A tryptophan sits on a strand of the target, a bacterial FHA domain-containing protein, among loops dotted with prolines and acidic side chains. The binder modelled against this surface is an antibody Fv.

Target sequence: MSNEPRLPTLVNQATGERYVLNDPSIKMGRADDNQVILPDDGYASASHARIFWDNGIWWIEDLGSSNGTSVNDQLLTKPHQLAPLDVIKVGRTFFRIE

Starting binder: VH: QVQLVESGGGVVRPGRSLRLSCAASGFTFSDYSMNWVRQAPGKGLEWVAYINPDGSRKYYRDSVKGRFTISRDDSKNTLYLQMNSLRTEDTAVYYCARTYFLFSGSSFGYSNMDVWGLGTTVTVSS VL: DIVMTQSPLSLSVTPGEPASISCRSSQSLLYFGGLNFLDWYLQKPGHSPQLLIYLASYRASGVPDRFSGSGSGTEYTLKISRVEAEDVGVYYCMQSLRLPHTFGQGTKLEIK

Backbone model:
């Protein structure tokens, strides 16, 4: 019996809002051209971070944001390979990836 | 018919260079990630390098970093491996292999190295 | 690097009998969606490798249903329910979760 592929989900820890990662590139930020939009986060840049798929792996990278992007309290300096249950901080907003 | 055919192998002395090519046909080459995998005589398989579809991400095993460069030319449906500063331990049959993946709305498919080429032989000896 | 260990390194099987090959990883290969990033390849004598199983349990196109893969985390198994003469060759597992991608040592399957 084969396992069916299941897409990861990004969960806003404050609101419970869920974002299925159903595109190879998911932008996060304050501007309305992002897939994950944070309009009320004054610490988030317009184009803040991006989650992307490459060769079976989900990555996150900072897009030159003013306040940086953290995973599990570690500020990103290069693309980071995401693991299940990682906690991502963009601006003042915390997400868990599942 | 999906096909990958490598070429450019040969016998060279240590310190020299070779460029391997992998010609693709029967599929939309630009949609696929590509790999180089090698096999030394009488030994197992060893992954060498990877390039994503638009060429923006390249990865190498540590023993070839700085010496080998993977590249692709989608207008020619061709994958390349530039091998500089060759060493005797680089002696192997070199295979190219494609990685299948599909994002289609809500669905997701992935298989790694579902099609391999025939291989081209590189021998580095003095 | 993730170390992949296969056992046995060789086996000799009477045609029609089952075969089982184990693969152990030094780190879990389990990732999002319950997927295990472990692939199986067969290299027949004189040929390039061919994909048999991807993501631990998905059969590649054209692979007979006598081949099956299972396992999770650090332990994986390839089973052949009834070995045929065409199944002769070297079987490799490979992890595709982390770079560099790494193969097991190979398991040579022969017919008695």
């Amino acid at each position: 019996m084969s396992n069916e592929p299941r897409l990861p989900t990004l969960v806003n820890q404050a609101t419970g809002e869920r974002y299925v990662l159903n595109d190879p590139s998911i932008k996060m930020g304050r501007a309305d051209d992002n897939q994950v939009i944070l309009p009320d986060d004054g610490y988030a840049s317009a184009s803040h971070a991006r989650i992307f798929w490459d060769n079976g792996i989900w990555w996150i990278e900072d897009l030159g944001s003013s306040n940086g992007t953290s995973v599990n309290d570690q500020l990103l300096t290069k693309p980071h390979q995401l693991a299940p249950l990682d906690v991502i901080k963009v601006g003042r907003t915390f997400f868990r990836i599942e | 018919q999906v096909q990958l055919v490598e070429s450019g192998g040969g016998v060279v002395r240590p310190g020299r260079s070779l460029r391997l090519s992998c010609a693709a046909s029967g599929f939309t080459f630009s949609d696929y990630s590509m790999n180089w995998v090698r096999q030394a005589p009488g030994k197992g398989l060893e992954w060498v390098a990877y390039i994503n579809p638009d060429g923006s991400r390249k990865y190498y095993r540590d023993s070839v970093k700085g010496r080998f460069t993977i590249s692709r030319d989608d207008s020619k449906n061709t994958l390349y491996l530039q091998m500089n500063s060759l060493r005797t331990e680089d002696t192997a049959v070199y295979y190219c292999a494609r990685t299948y993946f599909l994002f289609s709305g809500s669905s997701f498919g992935y298989s790694n190295m579902d099609v391999w080429g025939l291989g081209t032989t590189v021998t580095v000896s003095s | 690097d993730i170390v992949m260990t296969q056992s046995p390194l060789s086996l000799s099987v009477t045609p029609g009998e089952p075969a089982s090959i184990s693969c152990r990883s030094s780190q879990s290969l389990l990732y999002f969606g319950g997927l295990n990033f472990l692939d199986w390849y067969l290299q027949k004598p004189g040929h390039s490798p061919q994909l048999l199983i991807y993501l631990a349990s998905y059969r590649a196109s054209g692979v007979p249903d006598r081949f099956s893969g299972s396992g999770s985390g650090t332990e994986y198994t390839l089973k052949i329910s009834r070995v045929e003469a065409e199944d002769v060759g070297v079987y490799y597992c490979m992890q595709s979760l982390r770079l560099p991608h790494t193969f097991g040592q190979g398991t040579k399957l022969e017919i008695k």

That tryptophan is target Trp58. Numbering runs sequentially along each chain and follows no antibody scheme. All structures and binding effects described here are computed, and none is measured. Each design is compared with its parent, the best design up to that point.

## Design 1: heavy-chain 101

Changing heavy-chain phenylalanine 101 to asparagine produces looser predicted binding than the parent's. This CDR-H3 ring only grazes target Trp53, and the variant cannot be placed reliably, so the contacts leave the loss unexplained. The parent stays.

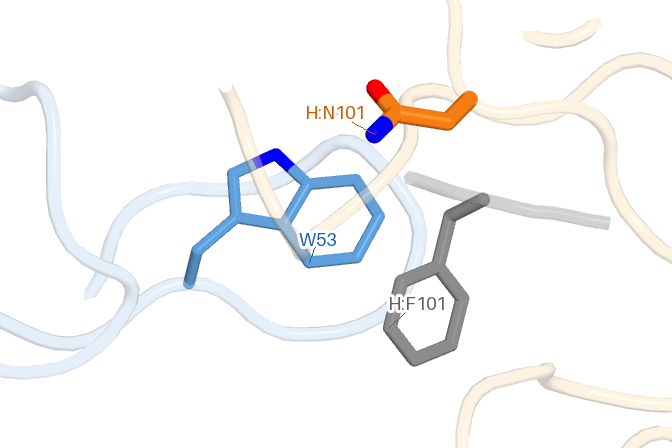
Heavy-chain phenylalanine 101 (gray) to asparagine (orange), with target Trp53 (blue). In every panel, a dashed line is a polar contact in that particular model; some don't hold up in repeat predictions, and the text doesn't count them.

## Design 2: heavy-chain 102

Should heavy-chain leucine 102 change to lysine, predicted recognition remains about the same. Neither side chain makes lasting contact with the target, which may explain why this CDR-H3 position accepts a charge. The parent is kept.

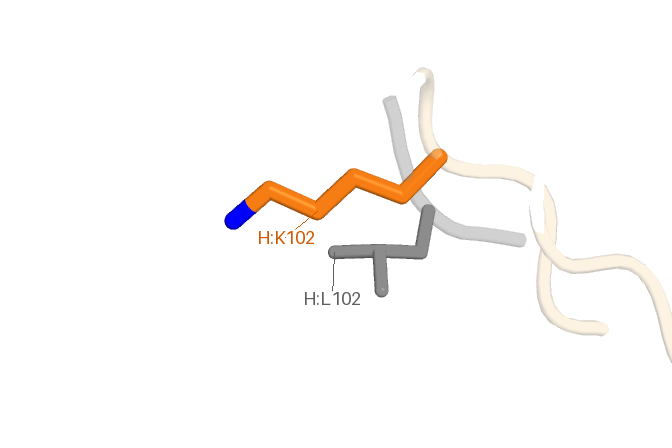
Heavy-chain leucine 102 to lysine, with no target residue near enough to show.

## Design 3: light-chain 34

Carrying light-chain glycine 34 to glutamine, the binder is predicted to bind worse than the parent. The glycine has no persistent target contact, and the variant's pose is uncertain. CDR-L1 may need glycine's backbone freedom or small size here, and glycine stays.

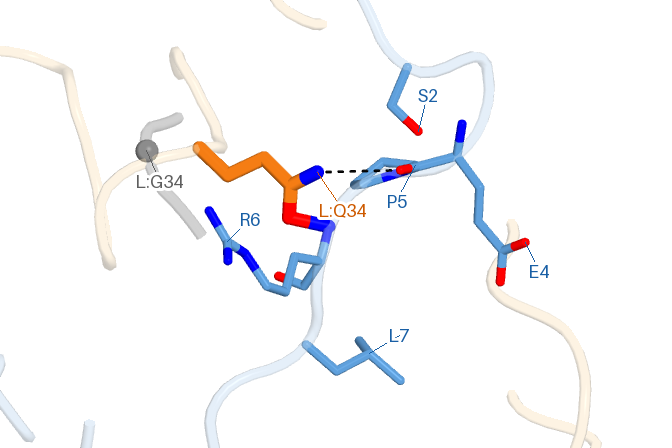
Light-chain glycine 34 to glutamine, near target Glu4, Pro5, Arg6 and Leu7.

## Design 4: light-chain 32

With light-chain phenylalanine 32 to isoleucine, the binder is expected to bind about as tightly. The CDR-L1 ring lies against a largely nonpolar patch of target Pro8, Trp58, Leu82, Ala83, Pro84, Ile97 and Glu98. Isoleucine loses target Trp58 and Glu98 but apparently covers enough of the rest. It is not adopted.

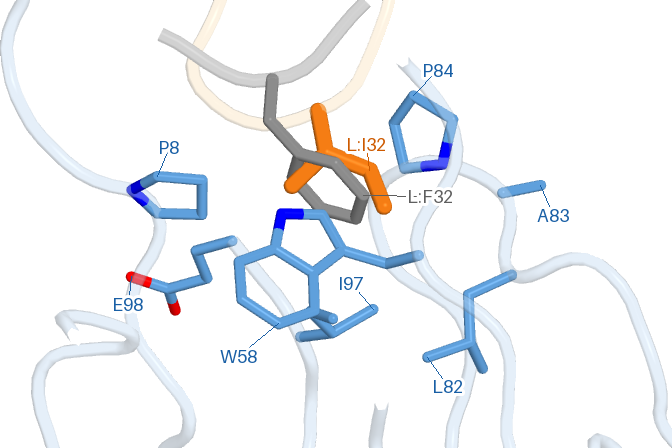
Light-chain phenylalanine 32 to isoleucine, with target Pro8, Trp58, Pro84 and Ile97.

## Design 5: heavy-chain 50, light-chain 58

If you change heavy-chain tyrosine 50 to histidine and light-chain tyrosine 58 to threonine, predicted binding falls sharply. The first tyrosine, in CDR-H2, hydrogen-bonds to target Asp54 and touches Asn55. The second, in CDR-L2, bonds to the target backbone at Asn3 and Glu4. Shorter side chains may not reach these partners, but no reliable pose emerges and neither replacement can be blamed alone. Both are dropped.

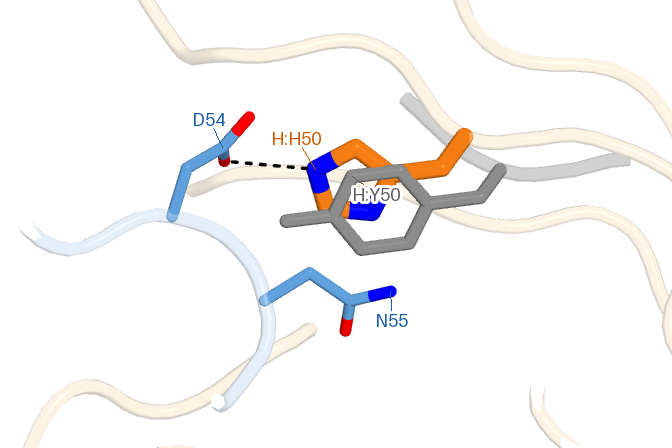
Heavy-chain tyrosine 50 to histidine, with target Asp54 and Asn55.

## Design 6: heavy-chain 103

Changing heavy-chain phenylalanine 103 to isoleucine produces roughly equivalent predicted binding. The CDR-H3 ring rests on target Asp23, Pro24 and Trp58. Isoleucine keeps these and adds target Leu7, Asn22 and Trp53, so wider contact need not bring a gain. Phenylalanine stays.

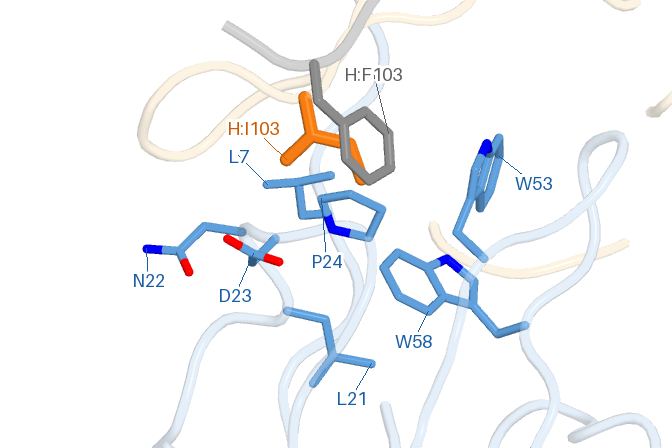
Heavy-chain phenylalanine 103 to isoleucine, with target Leu7, Pro24, Trp53 and Trp58.

## Design 7: light-chain 34 and 97

Should light-chain glycine 34 change to serine and light-chain leucine 97 to asparagine, recognition is predicted to deteriorate. The leucine, in CDR-L3, bonds to target Gln81 through its backbone, as asparagine also could. Losing the glycine is a plausible cause, given design 3, but the pose is unresolved and the effects are not separated. Neither is kept.

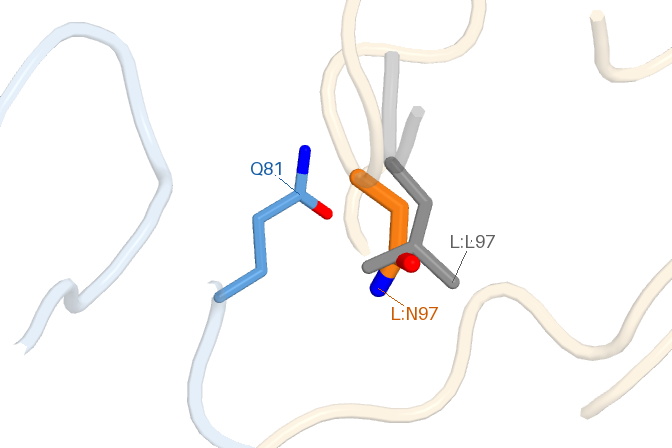
Light-chain leucine 97 to asparagine, with target Gln81.

## Design 8: heavy-chain 103 and 110

Carrying heavy-chain phenylalanine 103 to glycine and heavy-chain tyrosine 110 to phenylalanine, the binder binds worse in the model. Glycine removes the side chain covering target Pro24 and Trp58 and may loosen CDR-H3. The other replacement takes a hydroxyl from a ring beside target Trp53 and Gly56. Either could matter, as the variant has no dependable pose. The parent stands.

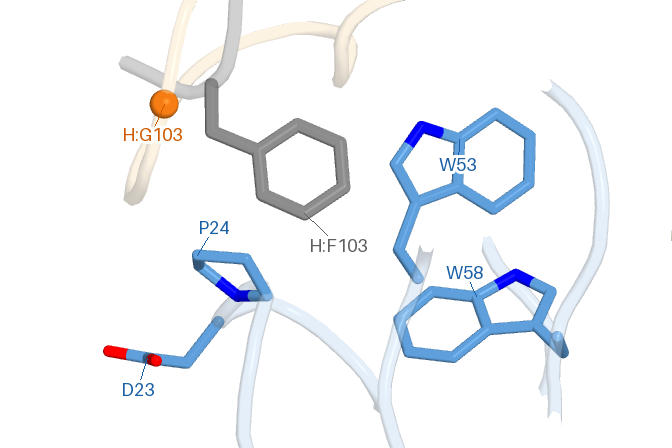
Heavy-chain phenylalanine 103 to glycine, with target Asp23, Pro24, Trp53 and Trp58.

## Design 9: heavy-chain 102 and 108

With heavy-chain leucine 102 to lysine and heavy-chain phenylalanine 108 to tyrosine, the binder is expected to bind more tightly. The CDR-H3 phenylalanine touches target Pro5, Leu7 and Trp53. Tyrosine trades target Trp53 for Arg6, and its backbone hydrogen-bonds to that of target Pro5. The lysine still holds no contact and is neutral alone, so the tyrosine probably supplies the gain. Both enter the new parent.

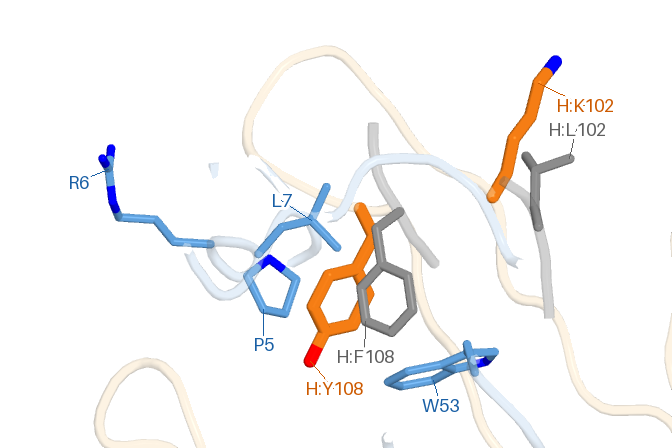
Heavy-chain phenylalanine 108 to tyrosine and leucine 102 to lysine, with target Pro5, Arg6, Leu7 and Trp53.

## Design 10: light-chain 31

If you change light-chain tyrosine 31 to valine, predicted binding drops steeply. This CDR-L1 tyrosine lies against target Ile57 and Pro84 and hydrogen-bonds to the target backbone at Trp58 and Leu82. Valine's placement is uncertain, but its short reach and lack of a hydroxyl probably explain the loss. Tyrosine stays.

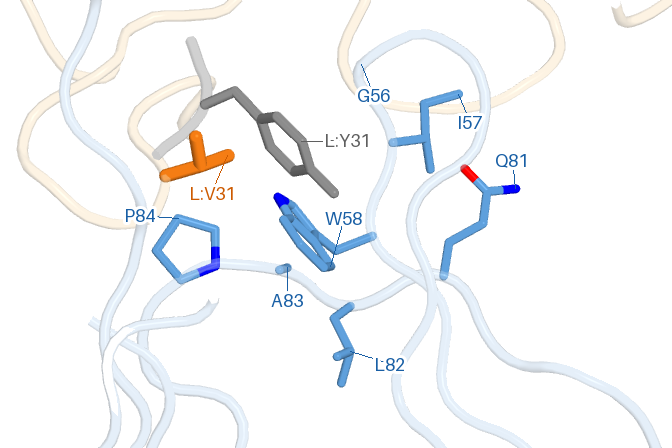
Light-chain tyrosine 31 to valine, with target Ile57, Trp58, Leu82 and Pro84.

## Design 11: heavy-chain 101

Changing heavy-chain phenylalanine 101 to valine produces tighter predicted binding. The ring touches only target Trp53, whereas valine also meets Asn55. Light-chain Phe37 gains contact with target Gly56 and Ile57, although heavy-chain Ser106 and Tyr108 lose backbone hydrogen bonds. Less bulk may let the target's Asn55 turn settle closer. Valine is carried forward.

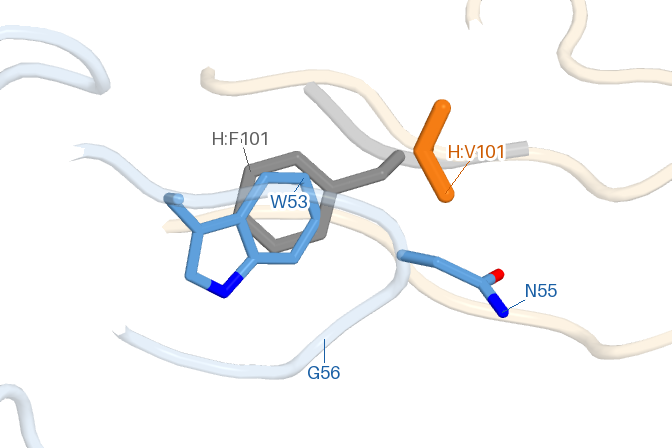
Heavy-chain phenylalanine 101 to valine, the old binder overlaid on the new pose, with target Trp53, Asn55 and Gly56.

## Design 12: light-chain 31

Should light-chain tyrosine 31 change to serine, recognition is predicted to deteriorate greatly. Serine merely brushes target Pro84, losing the Ile57 contact and the bonds to the target backbone. A hydroxyl apparently needs the ring to carry it within reach. The parent is kept.

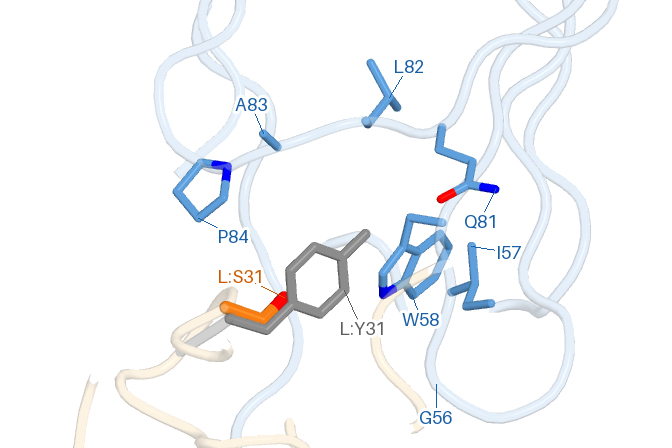
Light-chain tyrosine 31 to serine, with target Ile57, Trp58, Leu82 and Pro84.

## Design 13: heavy-chain 57

Carrying heavy-chain arginine 57 to glutamine, the binder is predicted to bind worse. Despite the like charge of nearby target Arg50, this CDR-H2 arginine forms a salt bridge with target Glu61 and leans on Phe52. Glutamine touches only target Asp54, suggesting that length, charge or both matter. Arginine stays.

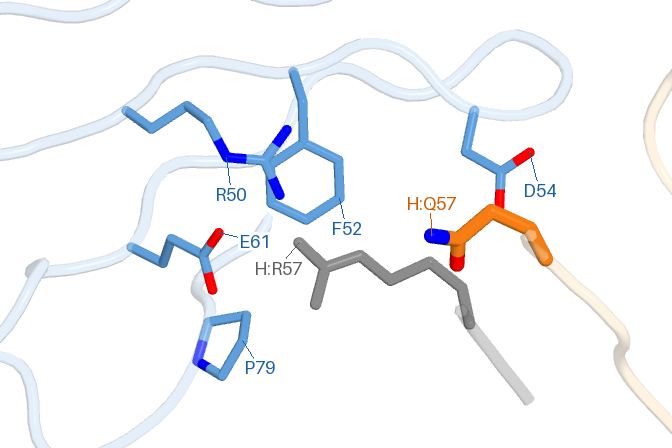
Heavy-chain arginine 57 to glutamine, with target Arg50, Phe52, Asp54 and Glu61.

## Design 14: heavy-chain 110, light-chain 99

With heavy-chain tyrosine 110 to arginine and light-chain leucine 99 to tyrosine, the binder is expected to bind more tightly. Arginine gives up the old ring's contacts with target Asn55 and Gly56 and finds no steady partner. The new CDR-L3 tyrosine rests on target Trp59, as leucine does. The contacts neither explain the gain nor assign it. Both replacements are kept.

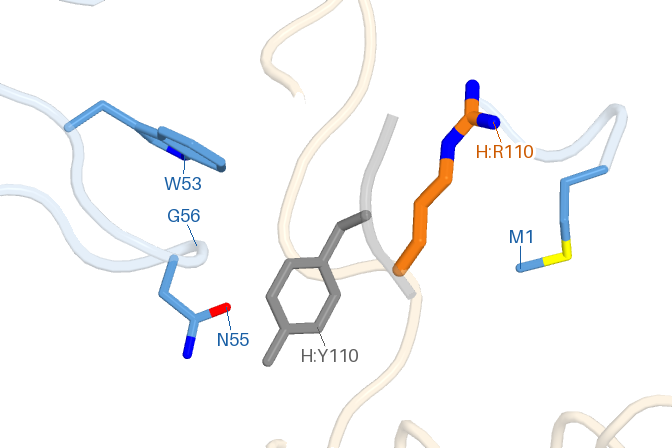
Heavy-chain tyrosine 110 to arginine, with target Trp53, Asn55 and Gly56.

## Design 15: heavy-chain 59, light-chain 58

If you change heavy-chain tyrosine 59 to tryptophan and light-chain tyrosine 58 to tryptophan, predicted binding goes down. The CDR-H2 position still touches target Trp59, and the CDR-L2 position target Asn3. The larger rings find no new partners, and the cause of the loss is unclear. Both are dropped.

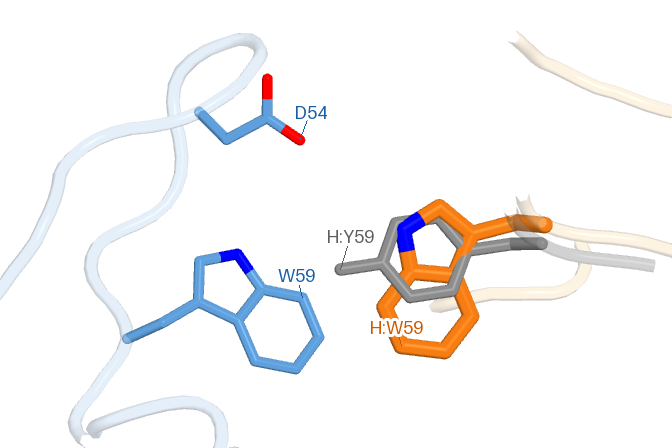
Heavy-chain tyrosine 59 to tryptophan, with target Asp54 and Trp59.

## Design 16: heavy-chain 106, light-chain 32

Changing heavy-chain serine 106 to glycine and light-chain phenylalanine 32 to leucine produces looser predicted binding. In CDR-H3, glycine exchanges faint contact with target Glu4 and Pro5 for faint contact with Leu7. The leucine gains target Trp58 but loses Leu82 and Ala83. Either altered packing or added flexibility could be responsible. The parent stands.

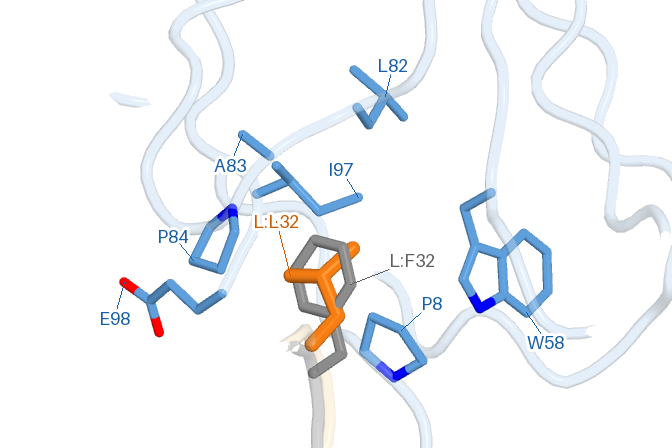
Light-chain phenylalanine 32 to leucine, with target Trp58, Leu82, Ala83 and Pro84.

## Design 17: light-chain 32

Should light-chain phenylalanine 32 alone change to leucine, predicted recognition deteriorates. Leucine again trades target Leu82 and Ala83 for Trp58, so it could account for design 16. Isoleucine, tolerated in an earlier parent, keeps those lost contacts, which suggests that shape matters more than aromaticity here. Phenylalanine stays.

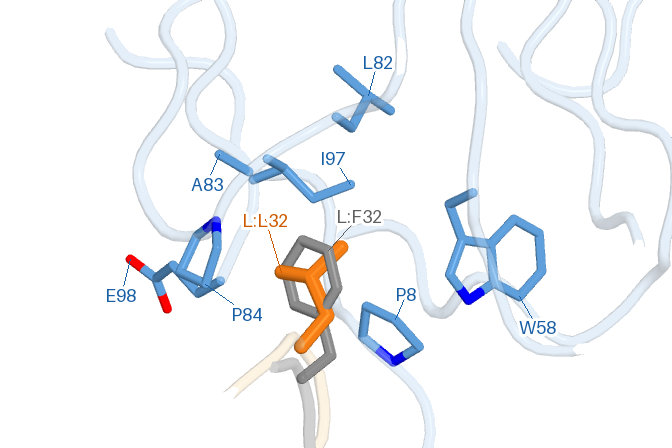
Light-chain phenylalanine 32 to leucine, with target Pro8, Trp58, Leu82 and Ala83.

## Design 18: heavy-chain 101

Carrying heavy-chain valine 101 to asparagine, the binder is predicted to bind better than the parent. Valine simply touches target Asn55. Asparagine keeps that contact and adds hydrogen bonds to target Asp54 and the Asn55 backbone, apparently outweighing losses that include the heavy-chain Arg57 salt bridge. The same residue fares worse in design 1, so its value probably depends on the replacements made since. Asparagine is kept.

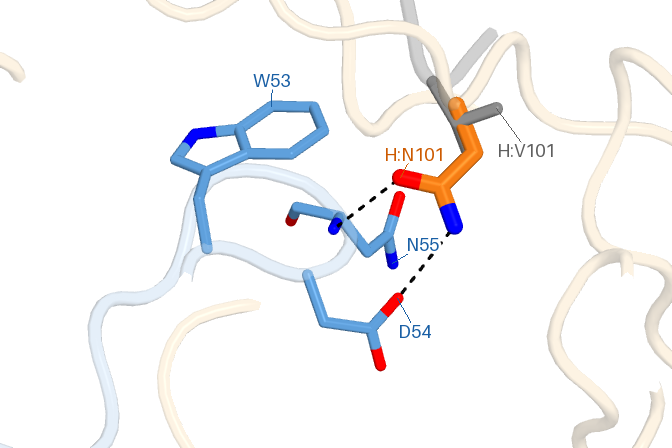
Heavy-chain valine 101 to asparagine, with target Trp53, Asp54 and Asn55.

## What the target wants

Design 18 is the best overall, with predicted binding far better than the start's. It carries heavy-chain Asn101, Lys102, Tyr108 and Arg110, and light-chain Tyr99.

Final binder: VH: QVQLVESGGGVVRPGRSLRLSCAASGFTFSDYSMNWVRQAPGKGLEWVAYINPDGSRKYYRDSVKGRFTISRDDSKNTLYLQMNSLRTEDTAVYYCARTYNKFSGSSYGRSNMDVWGLGTTVTVSS VL: DIVMTQSPLSLSVTPGEPASISCRSSQSLLYFGGLNFLDWYLQKPGHSPQLLIYLASYRASGVPDRFSGSGSGTEYTLKISRVEAEDVGVYYCMQSLRYPHTFGQGTKLEIK

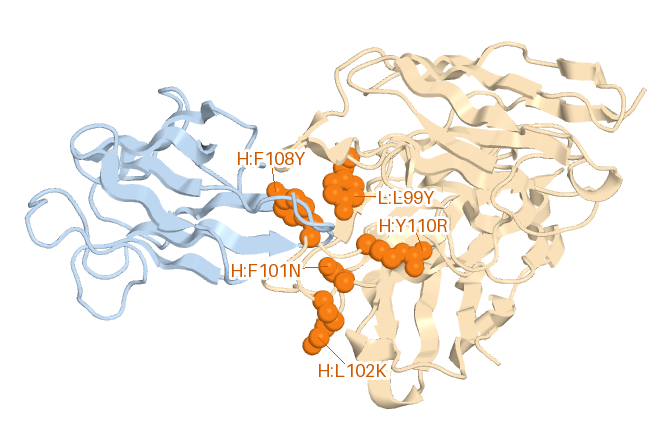
The final complex, with the target pale blue, the binder pale orange and side chains that differ from the start as orange spheres.

Around target Trp58 and Pro84, the predictions favor light-chain Tyr31, whose ring and hydroxyl combine packing with bonds to the backbone. They also favor phenylalanine or isoleucine at light-chain 32, reaching target Leu82 and Ala83, and at heavy-chain 103, covering target Pro24.

The target's Asp54 and Asn55 suit hydrogen-bonding partners: heavy-chain Tyr50 and, in the final setting, Asn101. Heavy-chain Arg57 is preferred beside target Phe52, and heavy-chain Tyr108 along the target's N-terminal loop. Heavy-chain Arg110 and light-chain Tyr99 are supported only as a pair.

The predictions disfavor short side chains at light-chain 31, leucine at light-chain 32, glutamine at heavy-chain 57 and the loss of light-chain Gly34. They also argue against enlarging heavy-chain Tyr59 and light-chain Tyr58 together, or shrinking heavy-chain Tyr50 and light-chain Tyr58 together.